The starting design was an antibody Fv that sat against a ZP domain-containing protein from an unclassified Anaerocolumna, with its heavy chain making most of the contact. Nothing here was measured at the bench, and every structure and outcome came from computational prediction.

Target sequence: MNTGIDVVAAFNPIGDIRPVYVRIEDENHVLKTCKIENVTNKKTEKYSGINAVLFSCSVQYDSQTKEIRLRFYCDSHKWVLVI

Starting design: VH: EVQLVESGGGLVQPGGSLRLSCAASGFDISKYSIHWVRQAPGKGLEWVAVVDVPEGSTNYADSVKGRFTISADTSKNTAYLQMNSLRAEDTAVYYCSRILFILGSSLAYWGQGTLVTVSS VL: DIQMTQSPSSLSASVGDRVTITCRASQDIGDSLAWYQQKPGKAPKLLIYSADKLKSGVPSRFSGSRSGTDFTLTISSLQPEDFATYYCQQYDSSRPPYTFGQGTKVEIK

Predicted complex (target, then binder):
Amino acid sequence: MNTGIDVVAAFNPIGDIRPVYVRIEDENHVLKTCKIENVTNKKTEKYSGINAVLFSCSVQYDSQTKEIRLRFYCDSHKWVLVI
Amino acid sequence: EVQLVESGGGLVQPGGSLRLSCAASGFDISKYSIHWVRQAPGKGLEWVAVVDVPEGSTNYADSVKGRFTISADTSKNTAYLQMNSLRAEDTAVYYCSRILFILGSSLAYWGQGTLVTVSS
Amino acid sequence: DIQMTQSPSSLSASVGDRVTITCRASQDIGDSLAWYQQKPGKAPKLLIYSADKLKSGVPSRFSGSRSGTDFTLTISSLQPEDFATYYCQQYDSSRPPYTFGQGTKVEIK
């Protein structure tokens, strides 16, 4: 039940990627920009034979910390919220 | 406004086929999973199938595996349920539904349903 | 597959009554349980998610709880608009198929 998600990401000078902001849908289908508070784990993986990076993160939503997982598909540059 | 509209229901004989449509508006289906849930007349809800459109994966209830195929056409913003080898017990109102992450990824959005009757 | 055993199948109650509906999961599903309300001719409506969290706009007389694999929906003081059928659903993404309880019809006594 993974959801496609908008992510603002940063690359360091050696090309490593990290997520910085995500847009989370509220009950009114308004996409709210939420800052990634911490990236607690980063794992390179082959998901269904496709190169990906799985990020374990915390994000601040409505004054509460939520734990999320994000998968970045390296070739297509798509992001999904892993549920 | 998020909306889901089912269509394609009707009367079909046992052993026949039917394709249901779930037309989405107010959101991009390429970013979401789409579920089918059915309800036989006077009976409870039964989860049927899901397509995870972002990653292309699918899952089915055992009662429909091998007979039903869920799919999506992102260019039409529409999901489909292809139902083959239909049986009388497949008679139901069929709903499509979508999750909302902040509600624990529970089914937050529902269509109005479309009736499928499988009868001789 | 995970079975959801919901009880009772129906009940009769009066306005103002406390109503309790239970679901038991055949396996551990954590908090991945939702409660839905359905009125005749209408699609289901989400009331409770993650076992005990109320959806925005749902009256506070509704509550959910969990003890292990036993889940409870409670209506503290039944109102006329609460006469409906209620369903629990398991939706743990690691454990398809995602299954519903059989439903509980709440009727006017």

Numbering runs sequentially along each chain, and binder residues are marked heavy or light. The first two heavy-chain loops covered the target's N-terminal segment, Met1 to Asp6. The third, CDR-H3, lay along the acidic target stretch Glu25, Asp26 and Glu27, and reached target Tyr61, Ile68 and Leu81 with hydrophobic side chains. This design served as the initial template, the running best on which each variant was built and against which it was judged.

Light S56N changed a CDR-L2 serine that only grazed target Glu27. Predicted binding was essentially unchanged. The asparagine stayed just as marginal, so one small polar group seemed as good as another here.

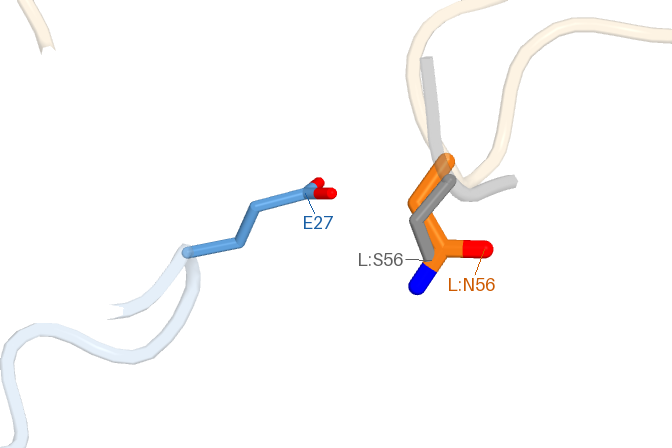
Light S56N beside target Glu27, with the old side chain in gray, the new one in orange and target residues in blue. Only one of the repeated predictions is pictured each time, with dashes for its possible hydrogen bonds; the text goes by what most predictions agree on, which may be fewer bonds.

Heavy Y32Q + S33H altered neighbors in CDR-H1. Heavy Tyr32 had rested on target Thr3 and Glu25, hydrogen bonding to the latter, and heavy Ser33 had touched target Met1. The pair was predicted to weaken binding. The histidine reached target Met1, Asn2 and Ile83, but the glutamine scarcely met the tyrosine's partners. The new contacts may not have made up for the missing ring.

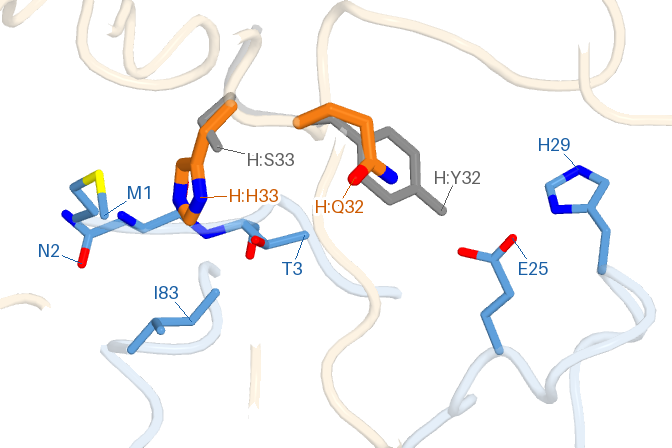
Heavy Y32Q + S33H with target Met1, Asn2, Thr3, Glu25 and Ile83.

Heavy Y109N replaced a CDR-H3 tyrosine that hydrogen bonded to the backbone of target Glu27. The predicted effect was negative. The asparagine only brushed target His29, while heavy Leu100 and Ser105 lost contact with target Glu27 and Ile83, respectively. The ring had perhaps helped brace the loop.

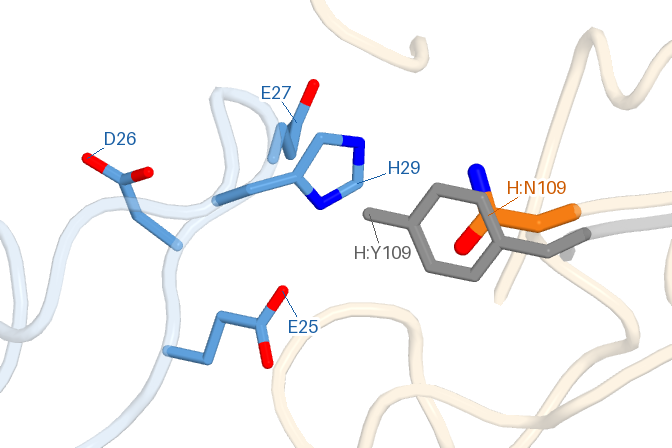
Heavy Y109N near target Glu25, Glu27 and His29.

Heavy R98H + L100N changed the CDR-H3 arginine that formed a salt bridge with target Glu25 and the leucine that lay across target Glu25 to Glu27. Binding was predicted to weaken sharply, and no reliable complex emerged. Histidine is shorter than arginine and mostly uncharged, so a lost salt bridge was plausible, though either change could have contributed.

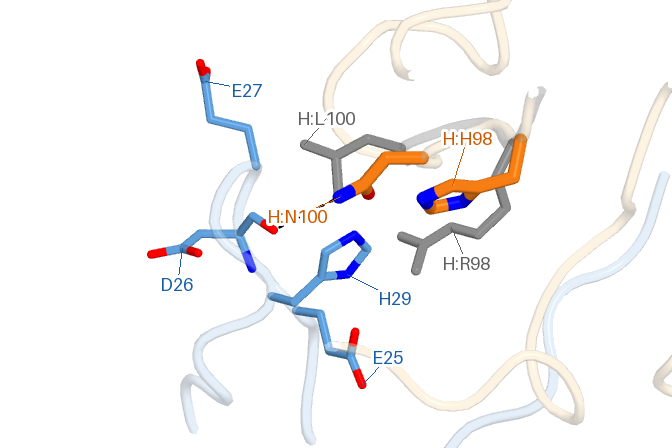
Heavy R98H + L100N with target Glu25, Asp26, Glu27 and His29.

Heavy K31R + Y109F exchanged a lysine that held target Gly4 through a backbone hydrogen bond and Asp6 through a salt bridge, along with the tyrosine bonded to target Glu27. The predicted effect was positive, and this variant became the template. The arginine kept both links and added a hydrogen bond to the backbone of target Gly4. The phenylalanine only skimmed target Glu25. Neither change could claim the gain alone, but the tyrosine's hydroxyl appeared dispensable.

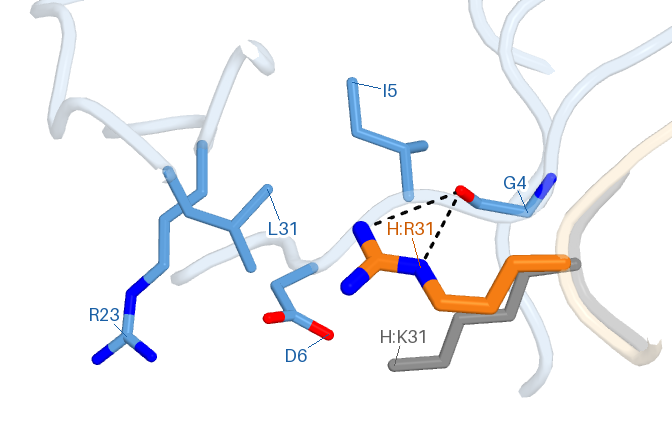
Heavy K31R, one of the two changes, with target Gly4 and Asp6.

Heavy G26K put a long side chain on a CDR-H1 glycine that had no consistent target contact in this template. It was predicted to weaken binding. The lysine found no partner either, so the contacts offered no explanation.

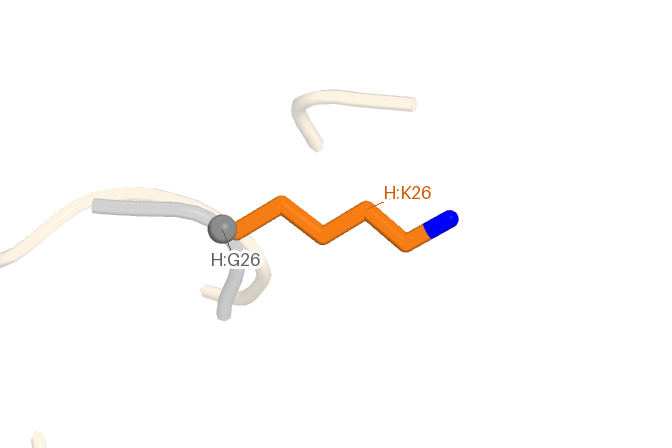
Heavy G26K, with no target residue close enough to draw.

Heavy R98Y changed only the arginine paired with target Glu25. The predicted effect was strongly negative. The tyrosine lay against target His29 and hydrogen bonded to it, but the salt bridge was gone, and heavy Tyr32 and Ser33 lost touch with target Thr3 and Met1. A neutral ring apparently could not replace a positive charge facing this acidic patch.

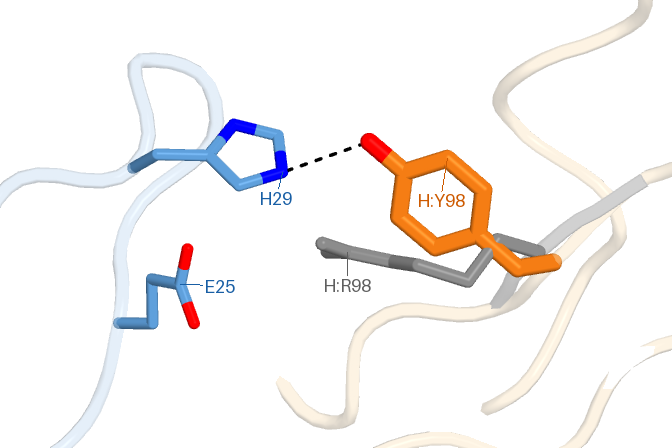
Heavy R98Y with target Glu25 and His29.

Heavy L100G removed the side chain spanning target Glu25 to Glu27. This was predicted to weaken binding greatly, and the complex could not be placed with confidence. Glycine probably left a gap and made the loop more flexible.

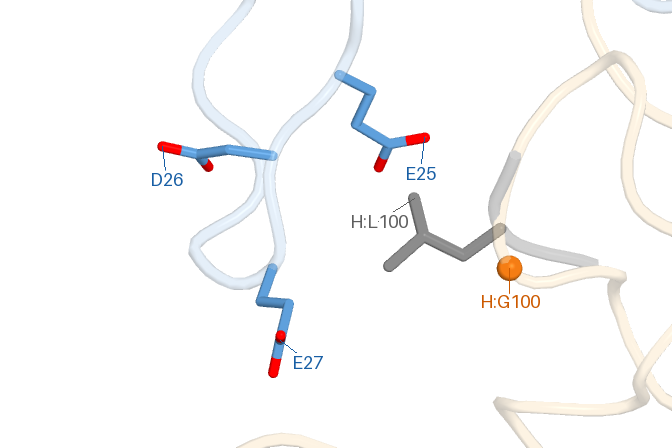
Heavy L100G, laid onto the earlier design's pose, with target Glu25, Asp26 and Glu27.

Heavy D52N + L100N + S105G involved that same leucine, a CDR-H2 aspartate touching target Met1 and bonded to the Asn2 backbone, and a serine at the edge of target Ile83. The predicted effect was neutral, so the template stayed. Heavy Asn52 kept the backbone bond, and heavy Gly105 made no steady contact. Heavy Asn100 rested on target Glu25 and hydrogen bonded to the backbone of target Asp26 and Glu27. A polar side chain could thus apparently fill the leucine's place, which pointed to R98H as the likelier cause of the earlier loss with R98H + L100N.

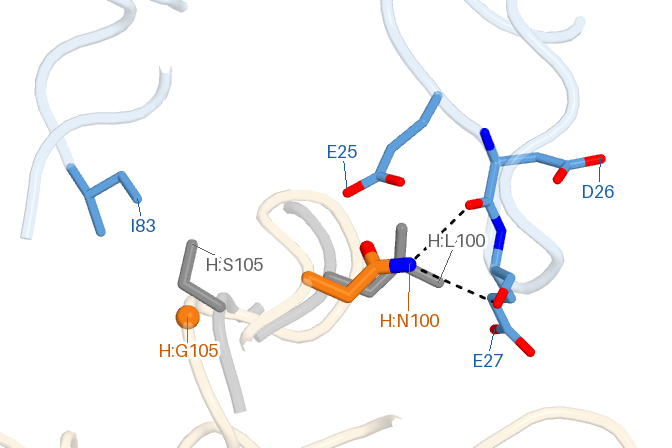
Heavy L100N and S105G, from this variant, with target Glu25 to Glu27 and Ile83.

Heavy D52N + I99L + light S56N combined changes to the aspartate at target Met1 and Asn2, a CDR-H3 isoleucine loosely beside target Met1, Thr3 and Ile83, and the serine near target Glu27. Together they were predicted to strengthen binding, and all three entered the template. Heavy Asn52 retained the backbone bond, heavy Leu99 settled against target Ile83, and light Asn56 now hydrogen bonded to target Glu27. Leucine's different branching may have improved the hydrophobic fit, but it was never tested alone.

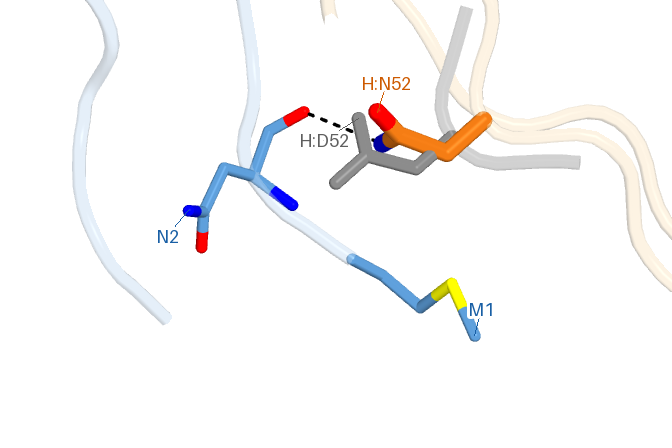
Heavy D52N, one of the three changes, with target Met1 and Asn2.

Heavy G26N + I102E replaced the glycine, whose backbone now bonded to target His29, and a CDR-H3 isoleucine lying against target Asp26 and Tyr61. The predicted effect was severely negative, with no dependable pose. A carboxylate beside target Asp26 could have brought charge repulsion while giving up hydrophobic contact, though the glycine change might also have mattered.

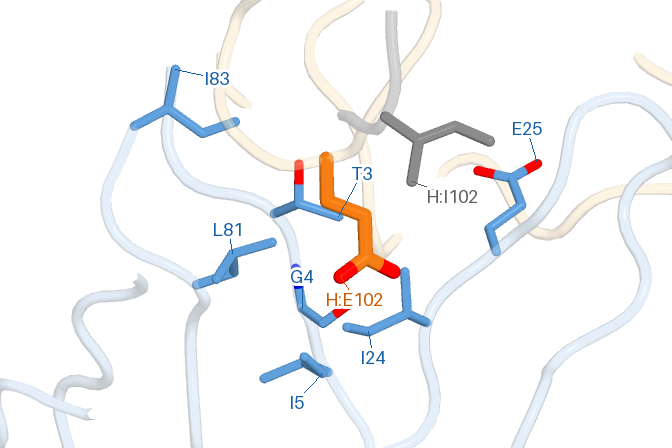
Heavy I102E, laid onto the earlier design's pose, with target residues including Ile24, Glu25, Leu81 and Ile83.

Heavy G26K was then made in this template, where the glycine held its backbone bond to target His29. Predicted binding stayed about level. The lysine preserved that bond, which needs no side chain, and added nothing. The same change could evidently fare differently in different backgrounds.

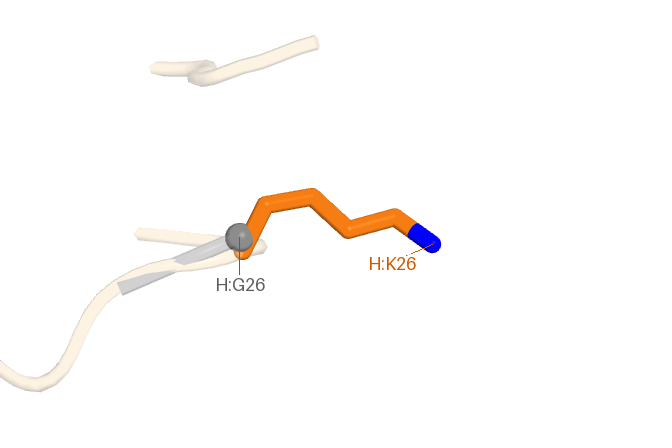
Heavy G26K in the updated template, with no target residue near enough to show.

Heavy F27L + I102E altered a CDR-H1 phenylalanine resting on target His29 and the isoleucine against target Asp26 and Tyr61. The pair was predicted to weaken binding drastically, leaving no trustworthy complex. Two large losses now shared I102E, which supported the repulsion argument without isolating it.

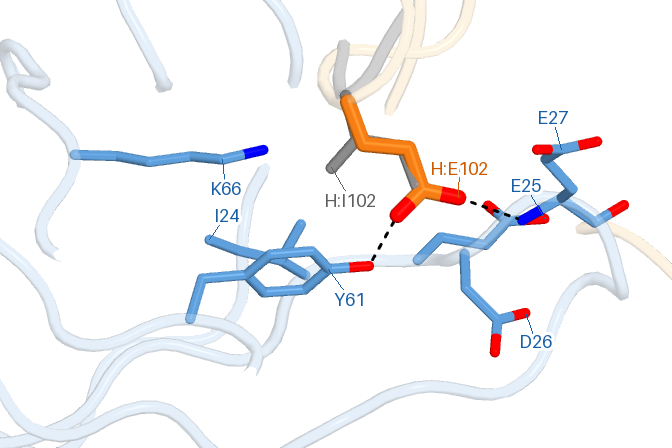
Heavy I102E with target Glu25, Asp26, Glu27 and Tyr61.

Heavy N52D + R98E + F109W changed the asparagine bonded to target Asn2, the arginine paired with target Glu25, and the phenylalanine just reaching target Glu25 and Glu27. The predicted effect was strongly negative, and the pose was unresolved. Charge reversal opposite target Glu25 was the likeliest cause, since aspartate had been accommodated at heavy position 52 before. The tryptophan could not be judged in this company.

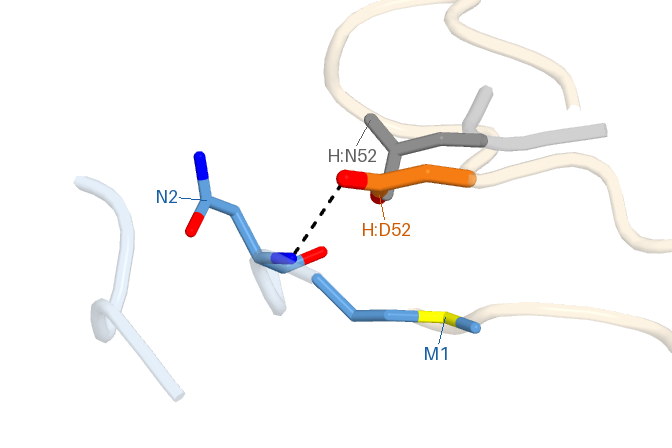
Heavy N52D, one of the three changes, with target Met1 and Asn2.

Heavy R31G + N52Y + light N56S replaced the arginine holding target Gly4 and Asp6 and the asparagines bonded to target Asn2 and Glu27. Binding was predicted to weaken. Heavy Gly31 kept the backbone bond but lost the salt bridge, and heavy Tyr52 traded its hydrogen bond for contact with target Met1. Light Ser56 still bonded to target Glu27, so the heavy-chain changes were the more probable cause.

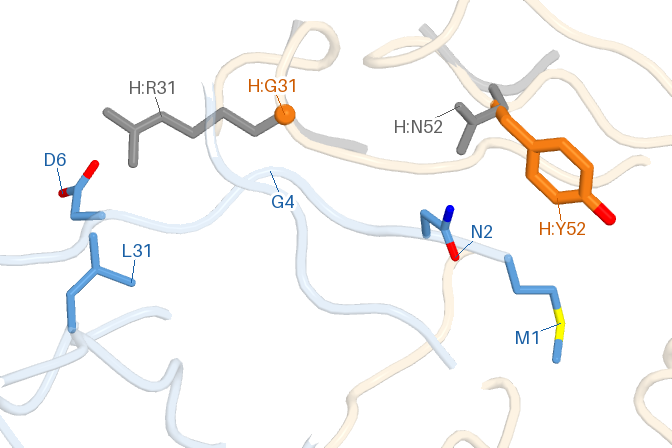
Heavy R31G and N52Y with target Met1, Asn2, Gly4 and Asp6.

Heavy Y32N + P54G + L100N changed the tyrosine touching target Thr3, Glu25 and His29, a CDR-H2 proline against target Thr3 and Gly4, and the leucine over the acidic stretch. A large negative effect was predicted, with no credible pose. Because L100N had been tolerated once, suspicion fell mainly on losing the aromatic ring and the stiffening proline.

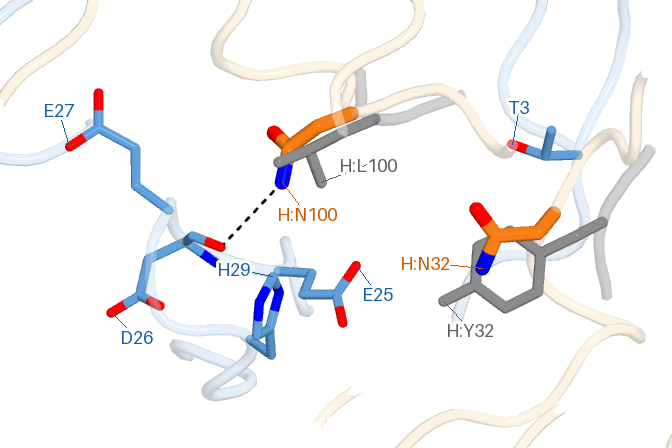
Heavy Y32N and L100N with target Thr3, Glu25 to Glu27 and His29.

Heavy F109W, by itself, enlarged the ring at the fringe of target Glu25 and Glu27. It was predicted to strengthen binding and was carried into the template. The tryptophan packed against target Glu25, although hydrogen bonds from heavy Tyr32 to target Glu25 and from light Ser93 to target Ile83 disappeared. The broader ring probably filled space that phenylalanine had left open.

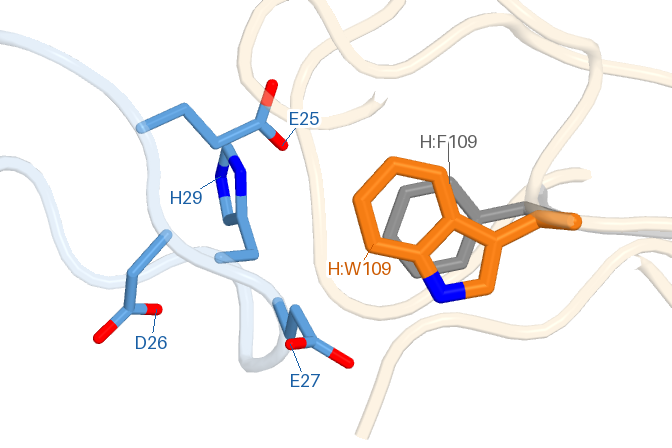
Heavy F109W with target Glu25, Asp26, Glu27 and His29.

Heavy R31Y + E55S + light P97L replaced the arginine at target Gly4 and Asp6, a CDR-H2 glutamate that hydrogen bonded to target Asn2 and Tyr73 and touched Val80, and a CDR-L3 proline on target Met1. The predicted effect was negative. Heavy Tyr31 held target Gly4 but formed no salt bridge, and neither heavy Ser55 nor light Leu97 kept a steady contact. Any of these losses could have accounted for the decline.

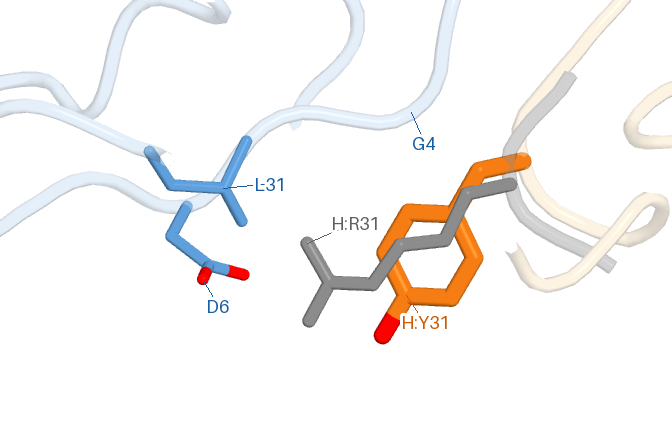
Heavy R31Y, one of the three changes, with target Gly4 and Asp6.

The best design was therefore the F109W variant, which differed from the start by heavy K31R + D52N + I99L + Y109W + light S56N. It was predicted to bind far more strongly than the starting design, with a confidently modelled interface.

Final design: VH: EVQLVESGGGLVQPGGSLRLSCAASGFDISRYSIHWVRQAPGKGLEWVAVVNVPEGSTNYADSVKGRFTISADTSKNTAYLQMNSLRAEDTAVYYCSRLLFILGSSLAWWGQGTLVTVSS VL: DIQMTQSPSSLSASVGDRVTITCRASQDIGDSLAWYQQKPGKAPKLLIYSADKLKNGVPSRFSGSRSGTDFTLTISSLQPEDFATYYCQQYDSSRPPYTFGQGTKVEIK

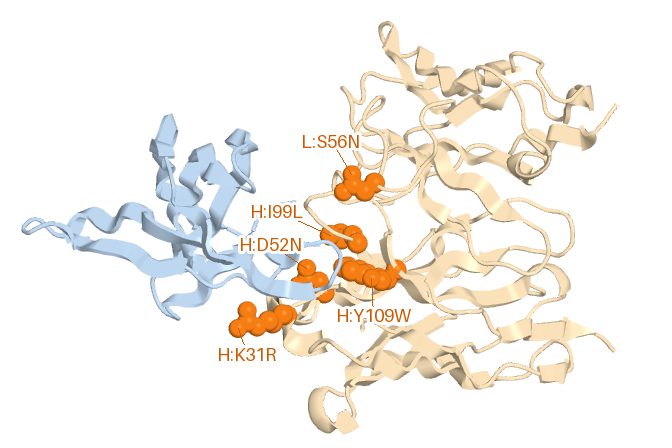
The whole final complex, with the target in pale blue, the binder in pale orange and the side chains that differ from the start as orange spheres.

Above all, the predictions favored a binder that complemented the target's acidic Glu25 to Glu27 stretch. That meant arginine at heavy 98 for the salt bridge, a large aromatic at heavy 109, preferably tryptophan, and a space-filling side chain at heavy 100, where leucine served and asparagine was tolerated in one combination. Single changes supported these three preferences directly.

Less directly, they favored a positive charge at heavy 31 for target Asp6, tyrosine at heavy 32, a small hydrogen-bonding residue at heavy 52 for the target's Asn2 backbone, and glutamate at heavy 55 for target Asn2 and Tyr73. Hydrophobic residues at heavy 99, 101 and 102 covered target Ile83, Ile68, Leu81 and Tyr61, although heavy Phe101 was never varied. The changes to avoid were removing the charge at heavy 98, placing glutamate at heavy 98 or 102 beside the acidic stretch, and shrinking the side chains that filled the interface at heavy 32, 100 and 109.